# Reading a nanobody interface with a DUF402 protein

The target is a DUF402 domain-containing protein from Streptosporangiaceae, possibly a single domain of it: MHKRFEAGETAVRRHVWQGKVWSAVPYRVIQDTDEYLVVAGWPGLRGLISTTWISAVANDGGGRDRAIRELASGEWELGWYAWRNTVVRSWYGIDSYFTVRQFFDADNRPLSWYVDFDLPKQRTHLGIDTLDLMLDLVAEPDLSQYRWKDEDEYRQARRLGLISDRDHRHIDAARTEVVAMIERREGPFAHDWTPLRHESWREPTLTDEFNIS

The starting binder is a nanobody of 124 residues: QVKLEESGGGLVQAGGSLRLSCAASERRLSLYDMAWFRQAPGAEREFVAVIDFLGINTYYADSVKGRFTISRDNAKVTVYLQMNNLKREDTAVYFCAVIENMKGNPKKLKPEYWGQGTQVTVSS

Predicted structure:
Amino acid sequence: MHKRFEAGETAVRRHVWQGKVWSAVPYRVIQDTDEYLVVAGWPGLRGLISTTWISAVANDGGGRDRAIRELASGEWELGWYAWRNTVVRSWYGIDSYFTVRQFFDADNRPLSWYVDFDLPKQRTHLGIDTLDLMLDLVAEPDLSQYRWKDEDEYRQARRLGLISDRDHRHIDAARTEVVAMIERREGPFAHDWTPLRHESWREPTLTDEFNIS
Amino acid sequence: QVKLEESGGGLVQAGGSLRLSCAASERRLSLYDMAWFRQAPGAEREFVAVIDFLGINTYYADSVKGRFTISRDNAKVTVYLQMNNLKREDTAVYFCAVIENMKGNPKKLKPEYWGQGTQVTVSS
Repeated sequence: MHKRFEAGETAVRRHVWQGKVWSAVPYRVIQDTDEYLVVAGWPGLRGLISTTWISAVANDGGGRDRAIRELASGEWELGWYAWRNTVVRSWYGIDSYFTVRQFFDADNRPLSWYVDFDLPKQRTHLGIDTLDLMLDLVAEPDLSQYRWKDEDEYRQARRLGLISDRDHRHIDAARTEVVAMIERREGPFAHDWTPLRHESWREPTLTDEFNIS
Repeated sequence: QVKLEESGGGLVQAGGSLRLSCAASERRLSLYDMAWFRQAPGAEREFVAVIDFLGINTYYADSVKGRFTISRDNAKVTVYLQMNNLKREDTAVYFCAVIENMKGNPKKLKPEYWGQGTQVTVSS
């Protein structure tokens, strides 16, 4: 249906709600299969996201609840931001309600695992579409400890209608699946897909012909 | 039973330096954001600095920017506050705190756990 990306190509991940783009981030493809897409991003990578979310991050996270209300309302504007601090490697399970990320410092030392709970991914000609559902799990690099984050924002998103009862049930199942994979060191947590480093590839960009709508 | 143990306080002359430490009793706290607050006599406890669980993103109260540096060592589950060019107005009990998330205004951070505090006294 849509093309598979070769290693080294650019794939764009969009967050989309009711046909409107909330964010668009270009990533370098590491591996693309029927089941998952693995990508990398580096400091200096530029993307688009809600201006309210950008402001919330600039104010120590203050105003994230307003950004969530704007997402639910369907009324936001996009602005440019730059990824500044880490190398990220992300595993997008196409049919999964989660995405597994690993953060690295500038010397490629692992910092943490970060699991975003999101919608199953829809493939597009430029990459994939999904929506972050506000729930996260973080884990130490050796997977010995983990904790849940942002459950209050998940509950807010539910109250605002961003997360249906059906999606909520799938997220509950996904929480169990992710914990089991962590405990068994399985799937995306087995880390067999160490990617090429930024030095061998140019930073991915959103080009002028890119259609984010 | 969570225990946060501050150390490194004491008496120092204005312009001097101190390094505070806060060791957490439980390994799982390495996945939490951590902060320093302080309370001068007769004043409310005020935010000083916060660092995220990655050890990367930091925020400071305006009164200490450029003089204080927060850092952490997750292997030791310890957060530090390097305080340089100390002033009389820095005299306070300094408290370590564990924060669920660095969301929102630093003055509205919701500490889950507090240390017992360590006294810093800056003489003129």

The site includes the target's strand residues Leu111, Ser112, Tyr114, Val138 and Arg147, loops bearing Asp60, Asn85 and Glu140, and an acidic stretch of Asp150, Asp152 and Glu153. All three of the nanobody's binding loops, CDR1 to CDR3, touch it. Numbering is sequential along each chain and follows no antibody scheme.

Every structure and binding outcome here is a computed prediction, not a measurement. Each candidate makes its changes on the running best, initially the starting binder, and is compared with it.

## 1. Phe53Tyr

Does Phe53Tyr in CDR2 strengthen, weaken or preserve binding?

Result: It strengthens binding, by this prediction. Phenylalanine lies against the target's Tyr114 and Val138. Tyrosine keeps Val138 and trades Tyr114 for Ser112, with which it forms a hydrogen bond. The added hydroxyl probably helps by giving a nonpolar ring a polar anchor. This becomes the running best.

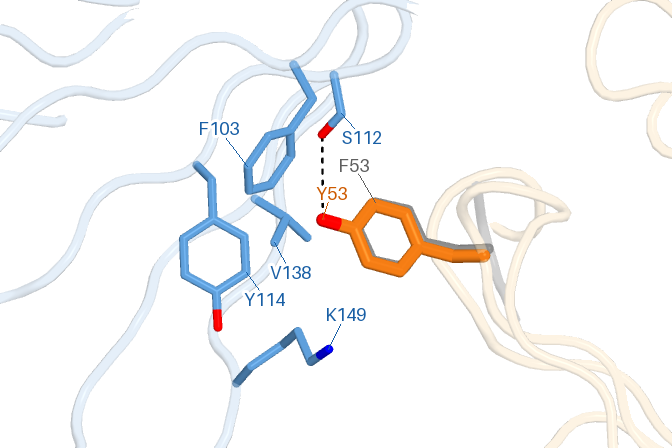
Phe53Tyr near target Ser112, Tyr114 and Val138, with the old side chain gray, the new one orange and target residues blue. Here and below, any dashes link polar atoms that lie close in one sampled model; some don't hold up in repeat predictions, and the text doesn't count them.

## 2. Tyr53Phe and Lys103Thr

Do Tyr53Phe and the CDR3 change Lys103Thr affect binding?

Result: They seem to: predicted binding weakens. Restoring phenylalanine gives up the hydrogen bond to target Ser112. Threonine, short and neutral, loses the lysine's salt bridges to target Asp152 and Glu153 and finds no lasting partner. Both losses could matter, though the lysine's share is not isolated.

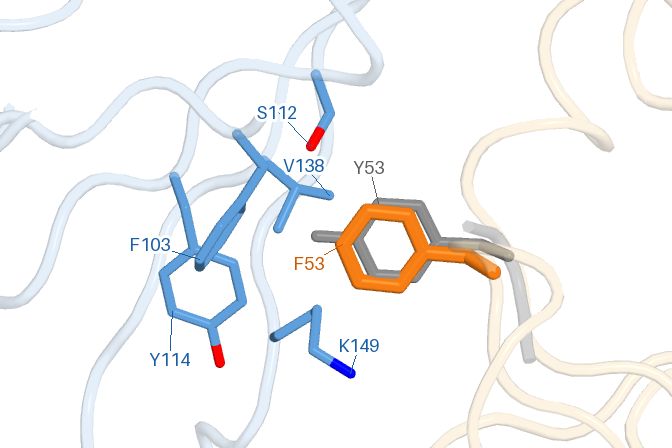
Tyr53Phe with target Ser112, Tyr114 and Val138.

## 3. Leu54Ala

What is the expected effect of Leu54Ala in CDR2?

Result: It is expected to diminish binding. Leucine rests on the target's hydrophobic Phe103 and Leu111, whereas alanine only grazes Leu111 and Ser112. The neighboring binder Tyr53 also loses its hydrogen bond. This patch appears to need more nonpolar bulk than a methyl group supplies.

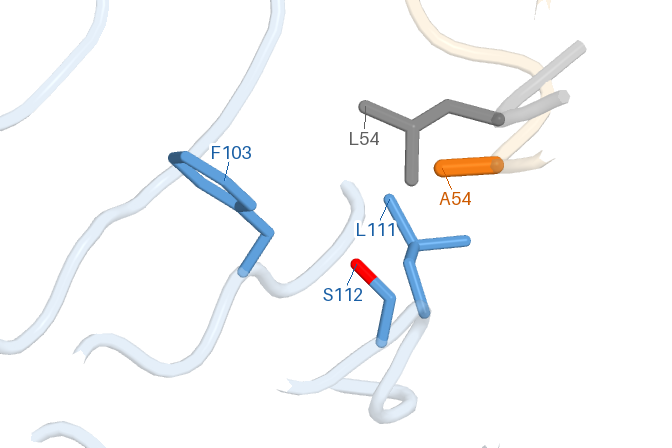
Leu54Ala with target Phe103, Leu111 and Ser112.

## 4. Ile56Asp and Asn105Ile

With Ile56Asp in CDR2 and Asn105Ile in CDR3, does the nanobody bind more tightly?

Result: No; modelled binding is weaker. Aspartate replaces packing against target Asn85 with hydrogen bonds to Arg84 and Asn85. At binder position 105, packing against target Asp60 gives way to a backbone hydrogen bond. The new bonds may not repay the cost of drawing a charge out of water, but either change could be responsible.

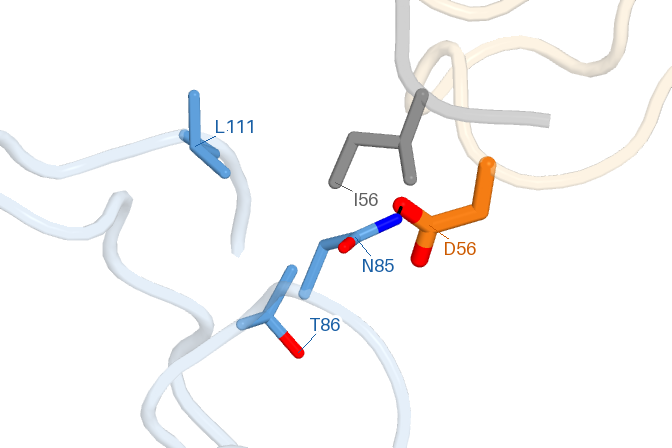
Ile56Asp with target Asn85, Thr86 and Leu111.

## 5. Arg28Asn and Ser30Tyr

Do Arg28Asn and Ser30Tyr in CDR1 strengthen, weaken or preserve binding?

Result: They weaken it, by this estimate. Position 28 only brushes target Gln145 before and after. Tyr30 gives up serine's hydrogen bond to target Glu140, instead leaning on Glu140 and Pro141 and bonding to the Leu111 backbone. Binder Leu31 loses touch with Gln145, so the larger ring may unsettle the loop, though the two changes cannot be separated.

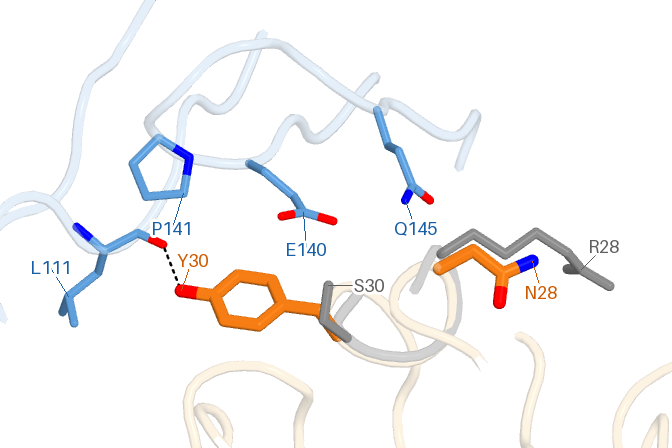
Ser30Tyr and Arg28Asn with target Leu111, Glu140, Pro141 and Gln145.

## 6. Tyr32Asp and Tyr53Phe

Does pairing Tyr32Asp in CDR1 with Tyr53Phe affect binding?

Result: It seems to: predicted binding weakens sharply. The binder can no longer be placed reliably, so its new contacts are unknown. Tyr32 had rested against target Arg147, and Tyr53 had bonded to target Ser112. Aspartate complements arginine's charge, but it lacks the broad face of a ring.

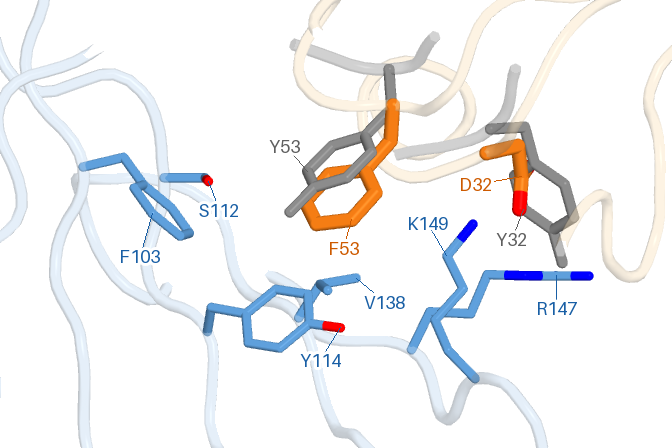
Tyr53Phe and Tyr32Asp with target Ser112, Val138 and Arg147.

## 7. Ile56Glu

What should we expect from Ile56Glu?

Result: It is expected to diminish binding. Glutamate still lies against target Asn85 and adds hydrogen bonds involving the backbone, while binder residues 59, 105 and 106 pick up contacts with target Asn59. The extra contacts do not explain the decline. Plausibly, a carboxylate with no salt bridge is costly here, which would also fit the aspartate candidate.

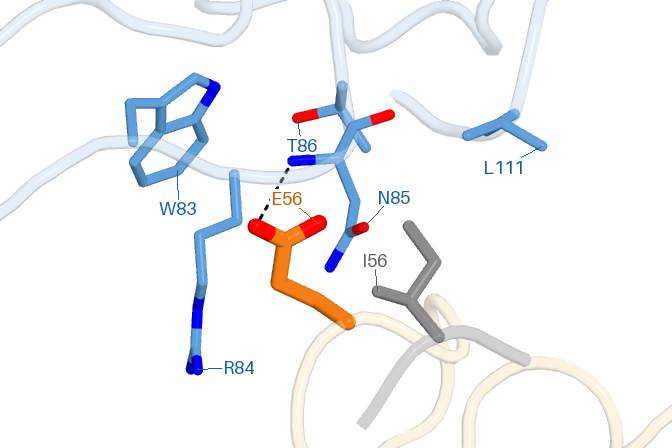
Ile56Glu with target Arg84, Asn85, Thr86 and Leu111.

## 8. Ser30His

Does the Ser30His variant bind more tightly than the running best?

Result: No; predicted binding is much weaker. Histidine keeps a hydrogen bond to target Glu140 and also presses against it, so the contacts do not account for so large a drop. Taken with the tyrosine candidate, it suggests that position 30 prefers a small side chain.

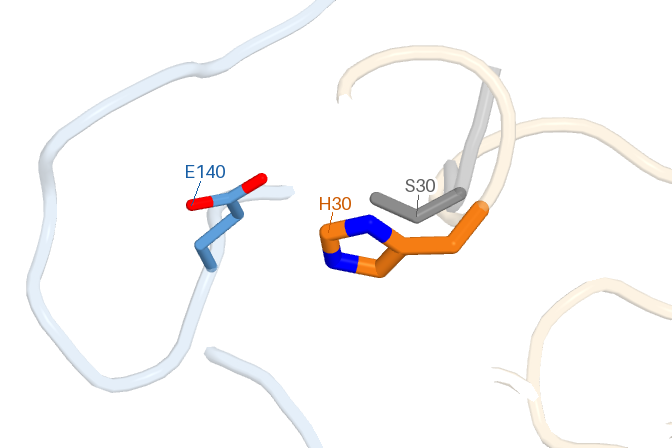
Ser30His with target Glu140.

## 9. Tyr32Arg

Does Tyr32Arg strengthen, weaken or preserve binding?

Result: It weakens binding greatly, by this prediction. Arginine still meets target Arg147, but now two positive charges sit close together. Binder Glu100 loses its backbone hydrogen bond to Arg147, and binder Tyr53 parts from target Ser112. Repulsion probably compounds the loss of an aromatic face well suited to arginine's flat, charged tip.

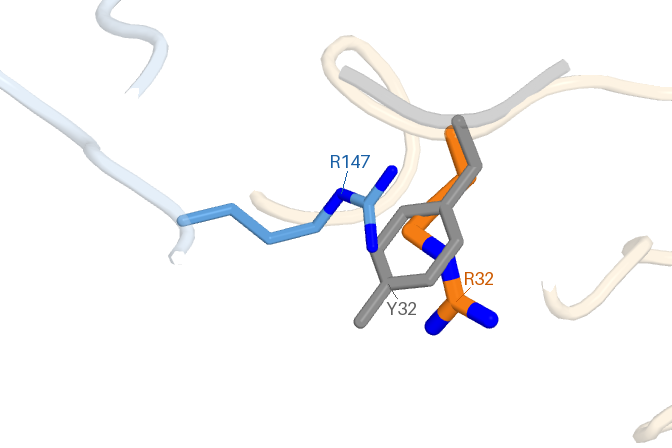
Tyr32Arg with target Arg147.

## 10. Leu31Ile and Tyr53Ile

Do Leu31Ile in CDR1 and Tyr53Ile affect binding?

Result: They seem to: modelled binding weakens. Ile31 retains leucine's contacts with target residues 138–140 and 145–147, including the backbone hydrogen bond to Arg147. Ile53 touches target Val138 and Lys149 but cannot bond to Ser112. The binder shifts, and its Leu54 moves from target Leu111 to Tyr114. Position 53 looks the likelier cause, though neither change is tested alone.

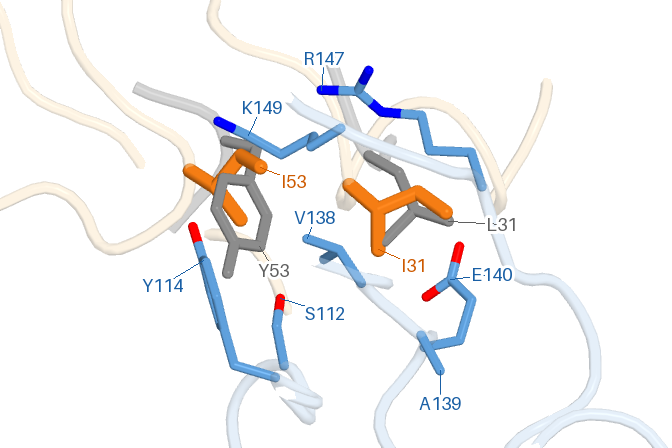
Leu31Ile and Tyr53Ile with target Ser112, Val138, Glu140, Arg147 and Lys149.

## 11. Ile56Val and Tyr59Asn

What is the expected effect of Ile56Val with Tyr59Asn, both in CDR2?

Result: They are expected to have little effect, and neither is kept. Valine sits against target Asn85 as isoleucine does. Binder residue 59 loses its hydrogen bond to the backbone of target Val57 and only skims target Asn59. That bond seems dispensable, unless the two changes offset each other.

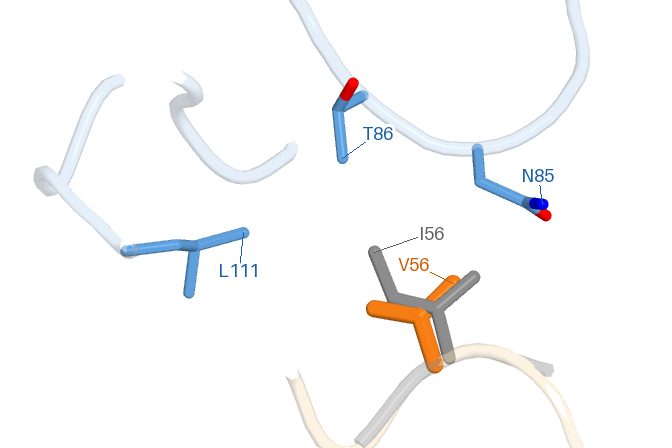
Ile56Val with target Asn85, Thr86 and Leu111.

## 12. Leu31Ser and Tyr32Lys

Does a variant with Leu31Ser and Tyr32Lys bind more tightly?

Result: No; predicted binding is far weaker, and no dependable binding position emerges. Serine removes the nonpolar side chain nestled between target Val138 and Tyr146. Lysine replaces the ring beside target Arg147 with a like charge. Either could undermine CDR1's hold.

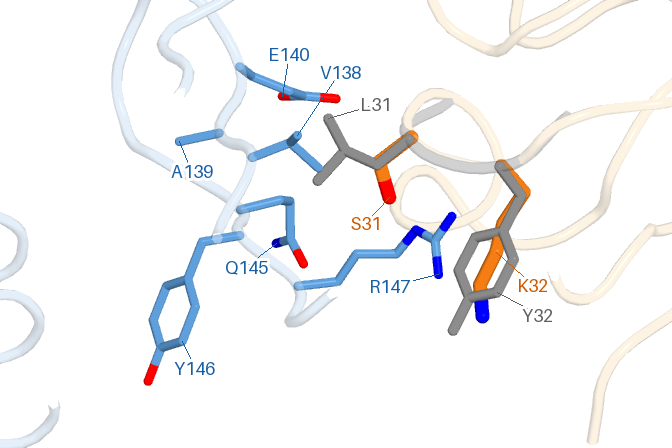
Leu31Ser and Tyr32Lys laid onto the earlier design's pose, with target Val138, Glu140, Tyr146 and Arg147.

## 13. Asn101Met

Does Asn101Met in CDR3 strengthen, weaken or preserve binding?

Result: It weakens binding, by this estimate. Asparagine forms a hydrogen bond to target Asp150, while methionine makes no stable contact. Next door, binder Glu100 loses its backbone hydrogen bond to target Arg147. A long, nonpolar side chain may fit poorly by this charged surface and disturb the loop.

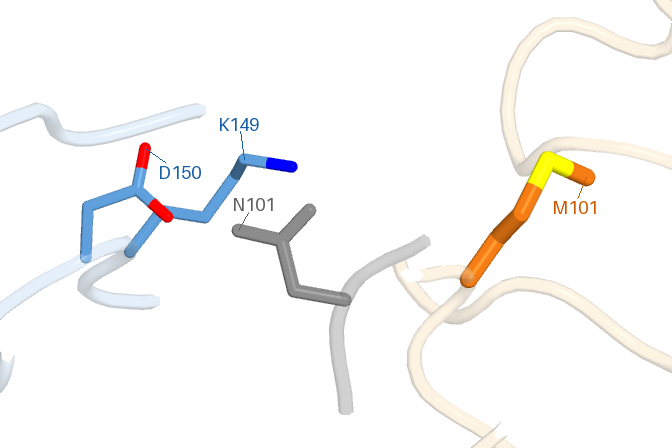
Asn101Met with target Lys149 and Asp150.

## 14. Gly104Arg and Lys108Gln

Do Gly104Arg and Lys108Gln in CDR3 affect binding?

Result: They don't appear to in the prediction, and neither is carried forward. Glycine only skirts the target, whereas arginine lies along its Val57, Ala58 and Asn59 and bonds to the Val57 backbone. Position 108 has no regular partner in either form. The new contacts may just repay the cost of immobilizing a flexible side chain.

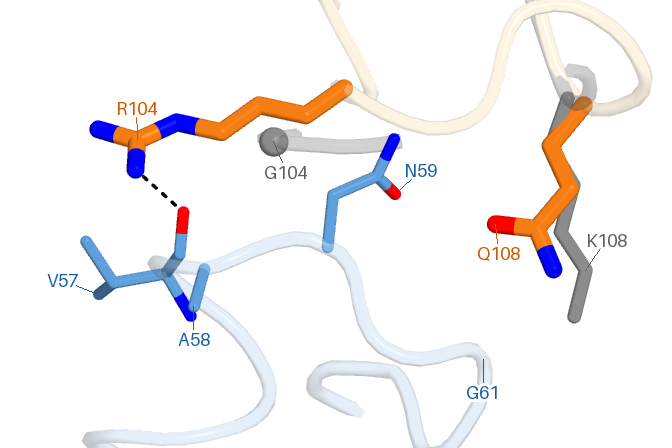
Gly104Arg and Lys108Gln with target Val57, Ala58 and Asn59, the old binder laid onto the new pose.

## 15. Ile56Leu and Asn101Ser

What should we expect from Ile56Leu with Asn101Ser?

Result: They are expected to enhance binding, and both join the running best. Leucine keeps the contact with target Asn85. Serine drops the hydrogen bond to target Asp150, but binder Glu100 gains a salt bridge to target Arg147 and a bond to the Asp150 backbone, despite nearing that residue's negative charge. Methionine lost the same bond, so serine's small size may be what lets Glu100 settle. Credit cannot be assigned to either change alone.

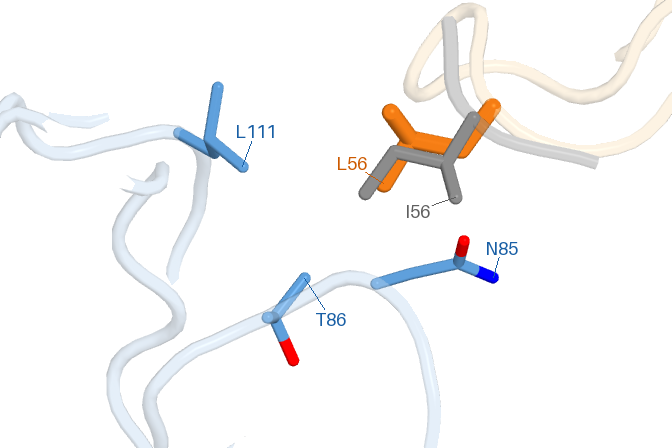
Ile56Leu with target Asn85, Thr86 and Leu111.

## 16. Tyr32Glu and Glu100Thr

With Tyr32Glu and Glu100Thr, does the nanobody bind more tightly?

Result: No; modelled binding is far weaker, with no trustworthy placement on the target. Both original residues engage target Arg147, the tyrosine through packing and the glutamate through a salt bridge and a backbone hydrogen bond. Moving the negative charge to position 32 apparently cannot replace that arrangement.

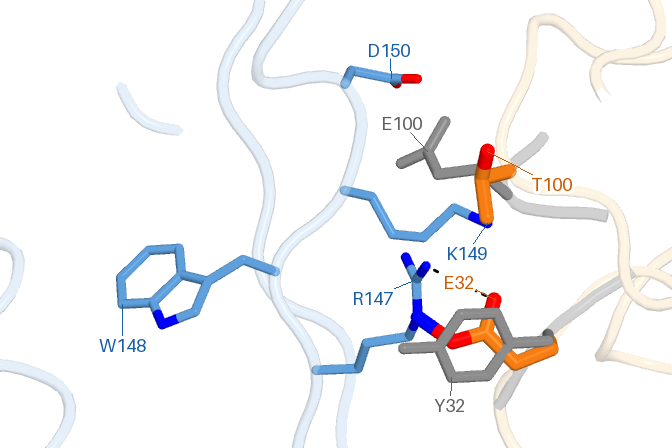
Glu100Thr and Tyr32Glu with target Arg147, Lys149 and Asp150.

## 17. Met34Arg and Leu56Tyr

Do Met34Arg in CDR1 and Leu56Tyr strengthen, weaken or preserve binding?

Result: They strengthen it, by this prediction, and both are kept. Tyrosine extends leucine's contact with target Asn85 to Thr86 and Leu111, while binder Asn57 switches its hydrogen bond from Asn85 to target Asn59. The ring's wider coverage is a plausible cause. Position 34 has no consistent target contact either way, though an indirect effect remains possible.

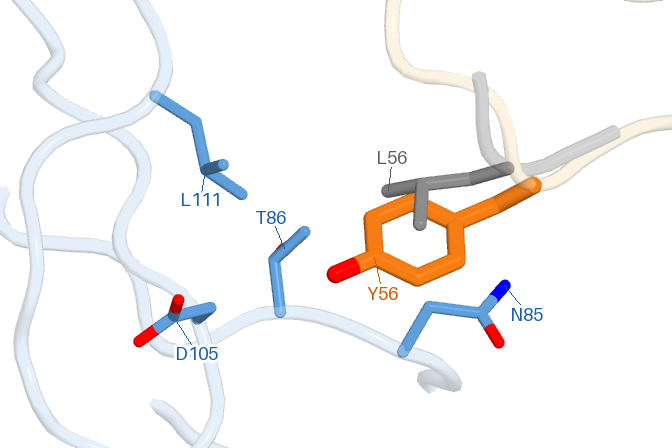
Leu56Tyr with target Asn85, Thr86, Asp105 and Leu111.

## What this target wants

The best design overall is candidate 17, which carries Met34Arg, Phe53Tyr, Ile56Tyr and Asn101Ser relative to the start: QVKLEESGGGLVQAGGSLRLSCAASERRLSLYDRAWFRQAPGAEREFVAVIDYLGYNTYYADSVKGRFTISRDNAKVTVYLQMNNLKREDTAVYFCAVIESMKGNPKKLKPEYWGQGTQVTVSS

It is predicted to bind far better than the starting nanobody, and its interface is modelled with confidence.

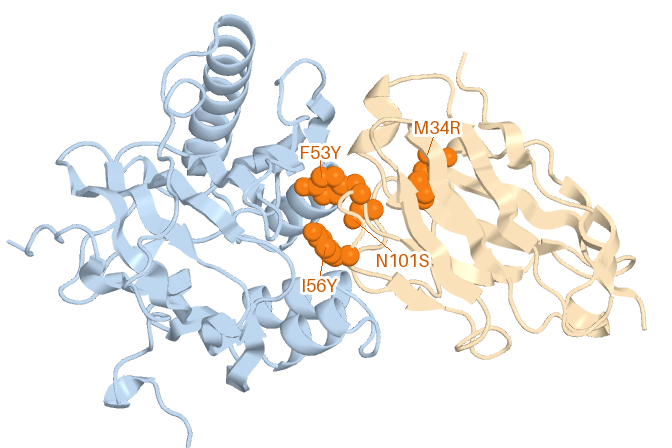
The final complex, with the target pale blue, the binder pale orange and side chains that differ from the start as orange spheres.

In CDR1, the predictions favor a small serine at 30 beside target Glu140, leucine at 31 against the Val138 and Tyr146 strands, and tyrosine at 32 against Arg147. Binder Arg27 adds a salt bridge to Glu140, though it is never varied.

In CDR2, they favor tyrosine at 53 to bond with target Ser112, a substantial hydrophobic residue at 54 for Phe103 and Leu111, and an uncharged side chain at 56 over Asn85, with tyrosine reaching furthest.

In CDR3, the favored designs have glutamate at 100 to pair with target Arg147, a small polar residue at 101, and lysine at 103 facing the acidic stretch, although 100 and 103 are only changed alongside other positions.

The predictions argue against rings at binder position 30, either charge at 32, alanine at 54, acids at 56 and methionine at 101. Of these, only histidine at 30, arginine at 32, alanine at 54, glutamate at 56 and methionine at 101 are tested singly; the rest are inferred from paired changes.